Fitting a minibinder to a Streptomyces acyl carrier protein

The chemical problem at this site was how to cover small hydrophobic patches scattered among acidic side chains, exposed loop backbone and an arginine. The target was an acyl carrier protein from Streptomyces, and the binder a helical miniprotein of 67 residues. All structures and outcomes were computed, and none was measured by experiment.

Target sequence: MTNHPHGQSPVAEGDVVAHLGRLLAEMLELEPELIDPDLPLSAYGIDSMTSTRLTEVLERRYEVSLRPGLLFDRPSIAEVAQEVMALLAPAPGTAAG

Starting binder: SRIIRRIYRIIINEIVAELFRYLERKVKREAGGNRELYKRKLRDAIRLIREIWRRLKRIAERILAAQ

Co-folded model of the target and the binder:
Amino acid sequence: MTNHPHGQSPVAEGDVVAHLGRLLAEMLELEPELIDPDLPLSAYGIDSMTSTRLTEVLERRYEVSLRPGLLFDRPSIAEVAQEVMALLAPAPGTAAG
Amino acid sequence: SRIIRRIYRIIINEIVAELFRYLERKVKREAGGNRELYKRKLRDAIRLIREIWRRLKRIAERILAAQ
């Protein structure tokens, strides 16, 4: 079960969601089952500063640049994860088929 | 319509944010500085907010589906 632990391992949206969920549970000192990927982050009382720290952690981990203002839209974890996945995917316009 | 779906999302997200602010103030008063009690009560408040949010989402989807 140890094949491909390198940087070529595919990143699944579920992995990003799980990672964000663990980070939030730690930061908020909540049980992980309280983290719902579709619930808006504002339901946990996350302010913009905490949200910015989350995006910075994601940017370092996945080596992406999240758009400024993403968190003004009051996203859920799933919506943030979808943004990360879109940035990791090959440019879809080149495969317009 | 897509516009109406977006409006429901905005309204539900605002309701949930205000619920958190209201309940967290109540939890702070009840905990009286006791950190463990604060965390326990806050956990219960977030569970309640999550249940309310799920119901609001279902209501919104039923209204949208009736179009």

In the starting model, the binder's first helix ran past target P40, A43 to G45, and R74. Its second helix faced the target stretch from E29 to P40, where acids mingle with leucines. Each step made one or two swaps in the best design so far and was compared with that design.

After R43N and I46A, predicted binding was worse than that of the starting design. On the second helix, binder R43 had formed a salt bridge with target E31 and leaned on L34, while binder I46 had covered target L30 and Y44. The variant could not be placed reliably on the target. Losing the charge, the hydrophobic bulk or both may have been responsible, and the swaps were dropped.

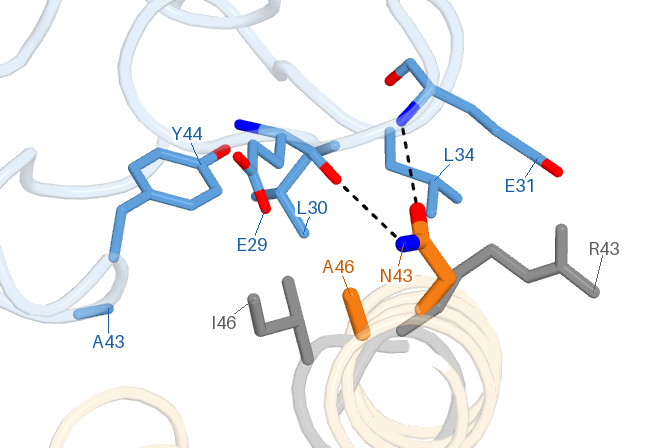
R43N and I46A near target L30, E31, L34 and Y44, with old side chains in gray, new ones in orange and target residues in blue. Each close-up shows one of several predicted models, with close polar atoms joined by dashes; the description keeps to bonds found in a majority of the models.

Introduced into the starting design, K39E produced a large loss in predicted binding. Binder K39, on the second helix, had paired with target E29, and the variant had no dependable pose. A glutamate here would face another carboxylate, so attraction probably turned into repulsion. The lysine stayed.

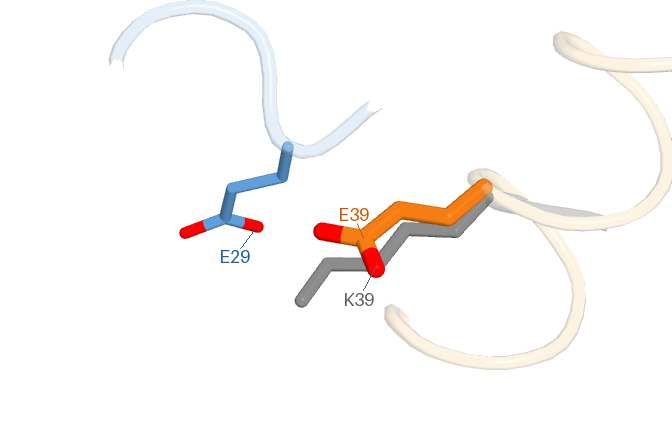
K39E beside target E29, with the variant laid onto the earlier design's pose.

The bottom line on R35I and R47E was poorer predicted binding. Both second-helix arginines had reached target acids, R35 pairing with E29 and R47 with E31, the latter also resting on target L34. No trustworthy complex emerged. Removing one positive charge and reversing another plausibly suited this acidic edge badly, and neither swap was kept.

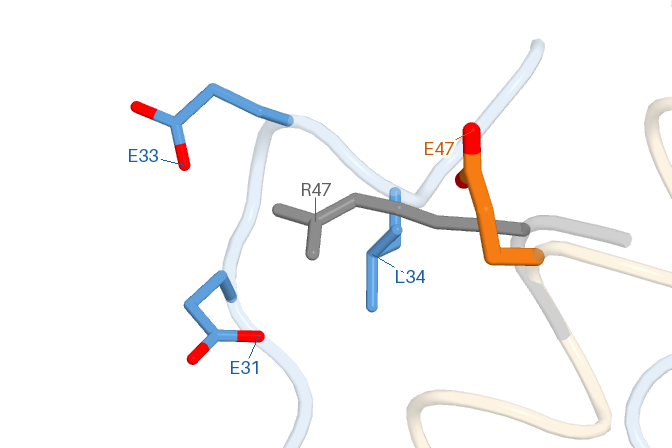
R47E near target E31, E33 and L34.

When I3R and A17T went into the first helix, predicted affinity rose. Binder position 3 made no lasting contact as either residue. Binder A17 had only grazed target S42 and R74, whereas threonine lay against both and hydrogen-bonded to S42. Elsewhere, binder N13 lost its hydrogen bond to the target R74 backbone, and binder W53 eased off target P40. The added hydroxyl and methyl were the likelier source of the gain, though T17 was never tested alone. Both swaps were carried forward.

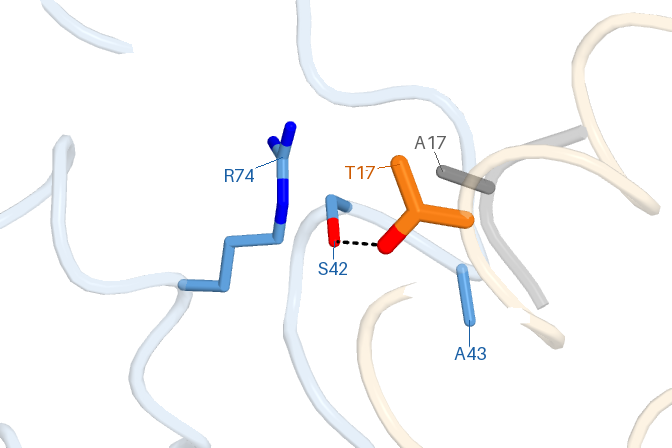
A17T with target S42, A43 and R74.

With F20L and I46V, predicted affinity fell sharply. Binder F20, on the first helix, had lain across target A43, Y44 and G45, and binder I46 had met Y44 from the second helix. Both replacements were smaller but still hydrophobic. The variant's position on the target was uncertain, so the loss could not be traced to either, and both were discarded.

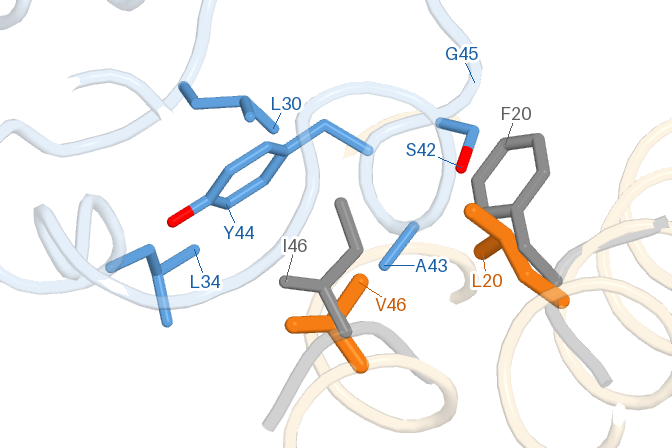
F20L and I46V near target L30, A43, Y44 and G45, with the variant laid onto the earlier design's pose.

After R21H and I49L, modelled binding was far worse than that of the best design so far. Binder R21 had sat close to the like charge of target R74, and binder I49 had just brushed target A43. No reliable pose was found, and those marginal contacts did not explain so large a loss. The pair was set aside.

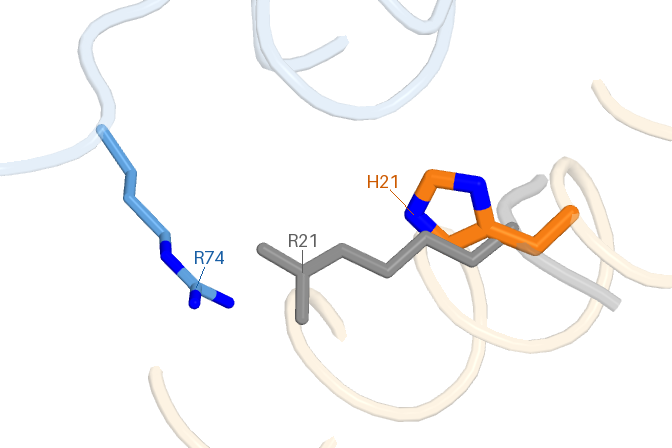
R21H beside target R74.

Introduced on its own, F20Q produced a gain in predicted binding. The glutamine stayed against target A43 and G45 but gave up the ring's contact with Y44. Along the same helix, binder R9 and N13 gained hydrogen bonds to the target R74 backbone, and N13 also settled against that residue. Binder E14 lost its packing on target R74, as did binder V16 on target P40. A polar side chain may have suited this backbone-rich spot and let the helix seat differently. Q20 was carried forward.

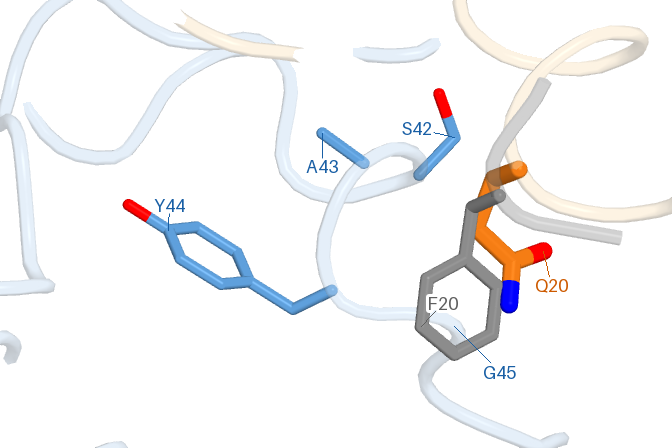
F20Q against target S42, A43, Y44 and G45.

For V16F and R54E, the bottom line was much poorer predicted binding. Binder V16 had rested on target A43, and binder R54 had paired with target D36. The model gave no convincing arrangement for the variant. A phenyl ring could have crowded the first helix, and a glutamate on the second could have repelled D36. Neither was retained.

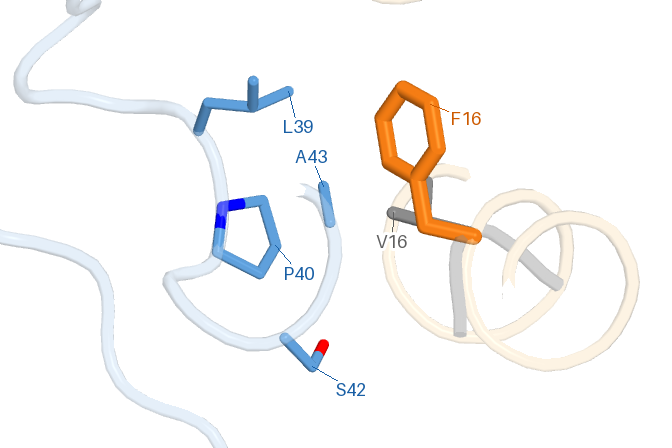
V16F near target P40, S42 and A43.

When W53H and E61A were put into the second helix, predicted affinity rose. Binder W53 had by then spread over target D36, D38, L39 and P40, and the smaller histidine kept all but D36. Binder position 61 had no stable contact before or after. Packing returned between binder E14, V16 and Q20 and target R74, P40 and Y44, respectively. Binder T17 lost a hydrogen bond to target R74, and binder R54 its salt bridge to target D36. A compact ring may have let the first helix sit closer, although E61A could also have contributed. Both swaps were kept.

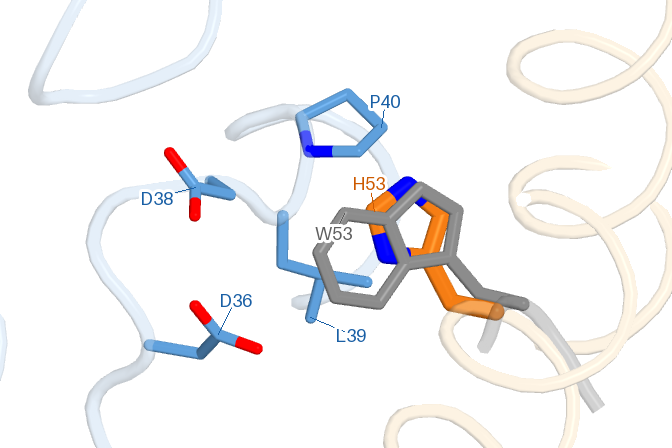
W53H against target D36, D38, L39 and P40.

With R21I and R43I, computed affinity dropped steeply. Binder I21 removed the like-charge pairing with target R74 but made no steady contact. Binder I43 still touched target L34 but could not form the salt bridge to E31. Binder K39 gained a hydrogen bond to the target E29 backbone and binder I46 reached target L34, while binder I49 left target L39. The missing salt bridge was a plausible cause, and both arginines stayed.

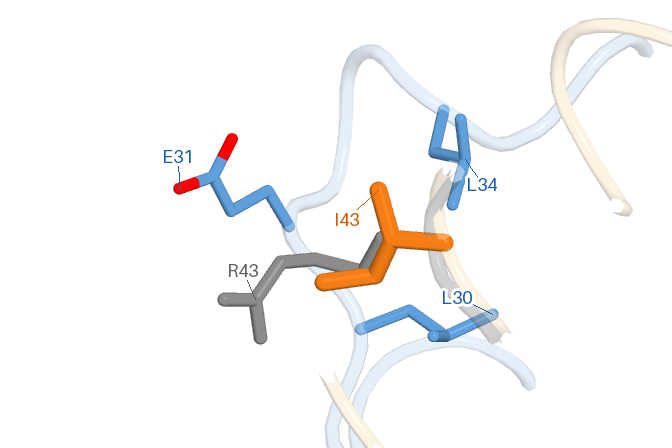
R43I near target L30, E31 and L34.

After R50H, predicted binding was worse than that of the best design so far. Binder R50 had hydrogen-bonded to the backbone of target E33 and L34 and lain against L34 and D36. Histidine lost only the E33 bond, while adding contact with target L39 and Y44 and a hydrogen bond to Y44. Arginine's reach and positive charge, well suited to backbone carbonyls in an acidic region, apparently mattered more than the extra contacts. R50 was retained.

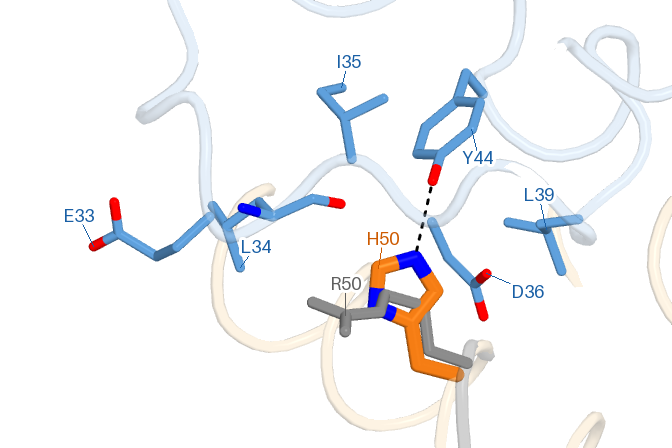
R50H among target E33, L34, D36, L39 and Y44.

Introduced together, R9H and I49Y produced a large predicted loss. Binder R9 had bonded to the backbone of target D73 and R74 and formed a salt bridge with E79, whereas histidine managed only a hydrogen bond to E79. Binder Y49 lay on target A43, where isoleucine had lain on L39. Binder I46 gained target L34, but binder N13 let go of target R74 and binder V16 of target P40. The first helix seemed to have loosened, through either swap or both, and the pair was dropped.

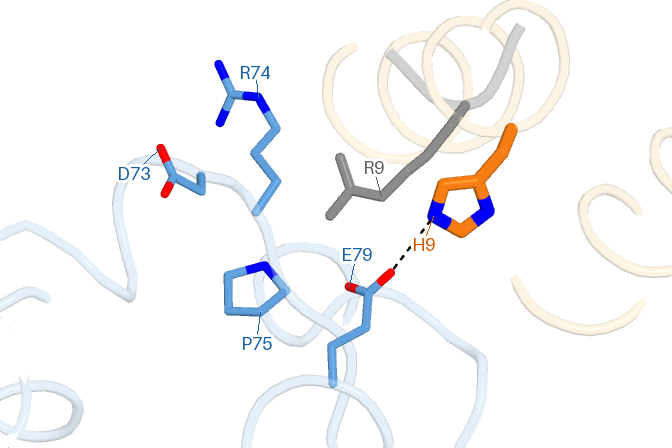
R9H near target D73, R74 and E79.

The bottom line on E14H and R50Y was far poorer modelled binding. Binder E14 had lain against target R74 in a salt bridge, and binder R50 had held the target backbone at E33 and L34. No credible pose remained. Each helix had traded a well-matched charge for a ring, which probably hurt, and neither swap went forward.

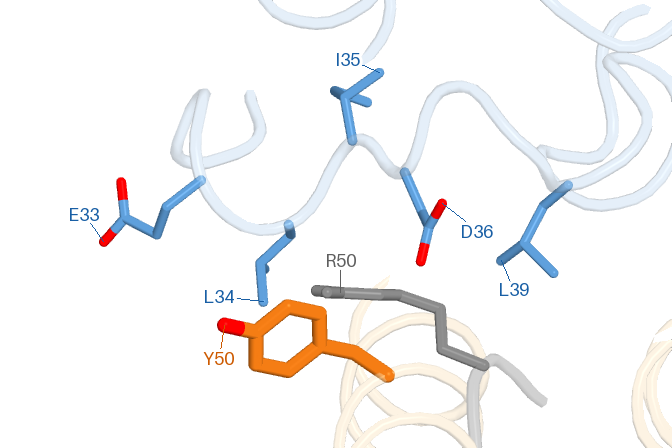
R50Y near target E33, L34 and D36.

When R9A and R21Y entered the binder, predicted affinity fell markedly. Alanine made none of binder R9's bonds to target D73, R74 and E79, and binder Y21 only skimmed target R74. Binder N13 and E14 also stopped packing against target R74, and binder V16 lifted off target A43. This suggested that R9 helped anchor the first helix, though Y21 may have shared in the loss. Both were discarded.

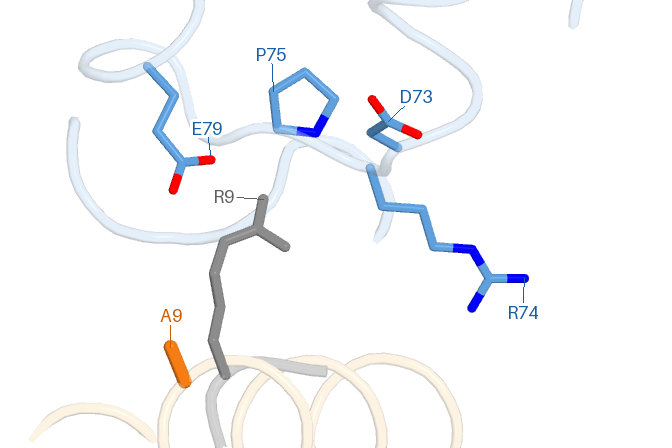
R9A near target D73, R74 and E79.

With Q20H, predicted affinity stayed about where it was. Like glutamine, histidine at this binder position covered target A43, Y44 and G45, and it added a hydrogen bond to the Y44 backbone. That bond brought no clear benefit, but the result fitted a spot that accepts neutral polar side chains. Q20 stayed.

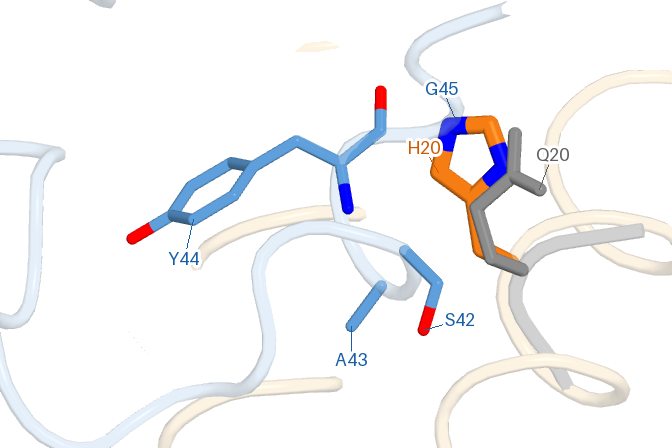
Q20H against target A43, Y44 and G45.

After H53W and K57M, computed binding was much worse than that of the best design so far. The restored tryptophan gained target D36 but lost P40, and methionine abolished binder K57's salt bridge to target D38. Binder R54 paired with target D36 again and binder K39 leaned on target E29, yet binder R9 lost its bonds to target D73, R74 and E79. Changes on the second helix had apparently shifted the first, though the contributions of bulk and charge could not be separated. H53 and K57 remained.

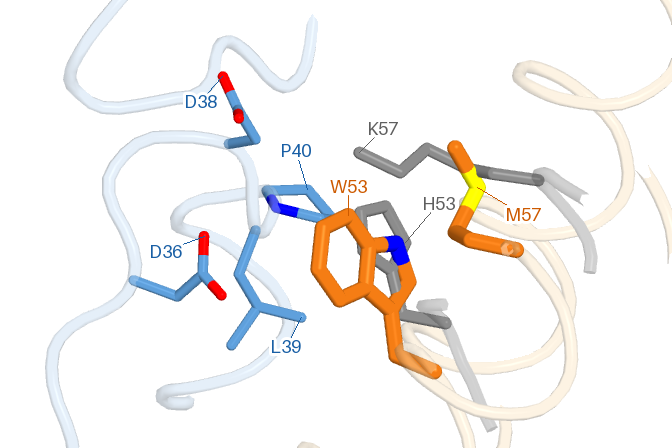
H53W and K57M near target D36, D38, L39 and P40.

Introduced alone, E14R produced a large loss in predicted binding. Binder E14's salt bridge and packing with target R74 gave way to two positive charges side by side, and binder I49 slipped off target L39. The charge reversal was the likely cause, so the glutamate was kept.

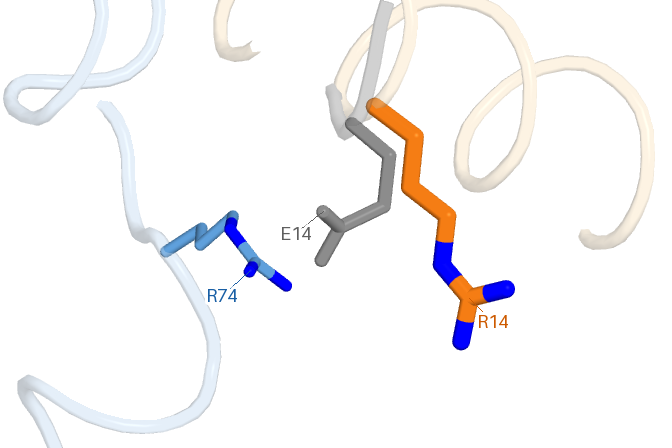
E14R beside target R74.

For R9H and R21E, the bottom line was poorer predicted binding. Binder H9 again offered only a hydrogen bond to target E79, in place of arginine's salt bridge and backbone bonds. Binder E21 might have paired with target R74 but formed no lasting contact, and binder N13 and E14 lost their packing there. Relieving the like-charge pairing did not appear to offset the shorter side chain at position 9, and the swaps were dropped.

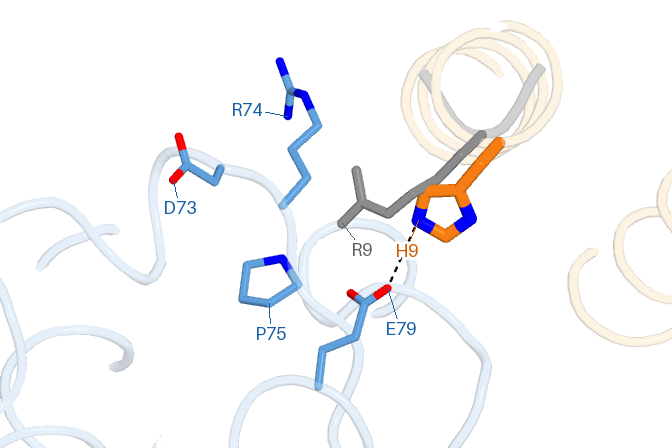
R9H with target D73, R74 and E79.

When I46E and R50Q were put into the second helix, predicted affinity fell a long way. Binder I46 had covered target L30 and Y44, and binder R50 had bonded to the backbone of target E33 and L34. The variant could not be positioned with confidence. A carboxylate on a hydrophobic patch and a lost positive charge among acids were both plausible causes, and neither swap was kept.

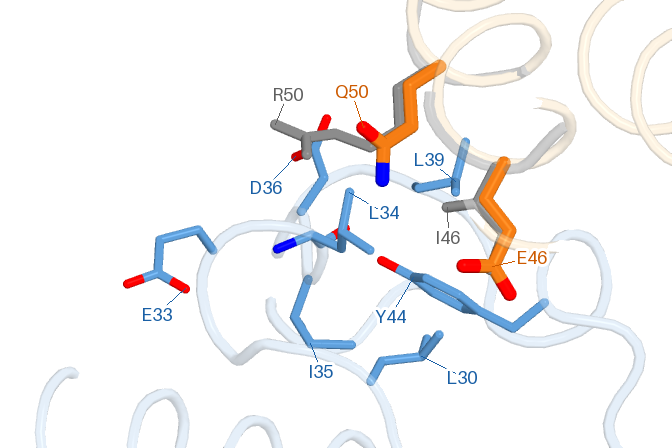
I46E and R50Q near target L30, E33, L34 and Y44, with the variant laid onto the earlier design's pose.

The best design overall carried I3R, A17T, F20Q, W53H and E61A. It was predicted to bind far better than the start, with a confidently modelled interface.

Final binder: SRRIRRIYRIIINEIVTELQRYLERKVKREAGGNRELYKRKLRDAIRLIREIHRRLKRIAARILAAQ

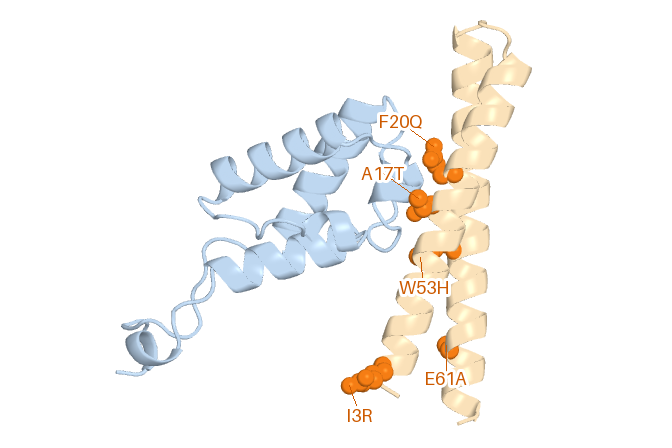
The final complex, with the target in pale blue, the binder in pale orange and side chains that differ from the start as orange spheres.

On the binder's first helix, the predictions favored an acid at position 14 to meet target R74, and neutral polar glutamine or histidine at 20 over target A43 to G45. Paired swaps also pointed to arginine at 9, reaching target E79 and the nearby backbone, a compact valine at 16, and threonine at 17 for target S42. Binder N13 supported this face by bonding to the target R74 backbone, but was never varied.

On the second helix, the predictions favored positive side chains along the acidic stretch, most directly lysine at 39 for target E29 and arginine at 50 for the target E33 and L34 backbone. Less direct evidence supported binder R43 for target E31, K57 for target D38, I46 on target L30 and Y44, I49 on target L39, and histidine over tryptophan at 53.

The changes to avoid, by these predictions, were placing like charges at binder positions 14 and 39, replacing the arginines at 9, 43 and 50, and shrinking or charging I46. Binder R21 looked awkward beside target R74, yet no variant replacing it helped, though each carried another swap. Extra contacts alone did not ensure better predicted binding, which seemed to depend more on matched charges and on both helices seating together.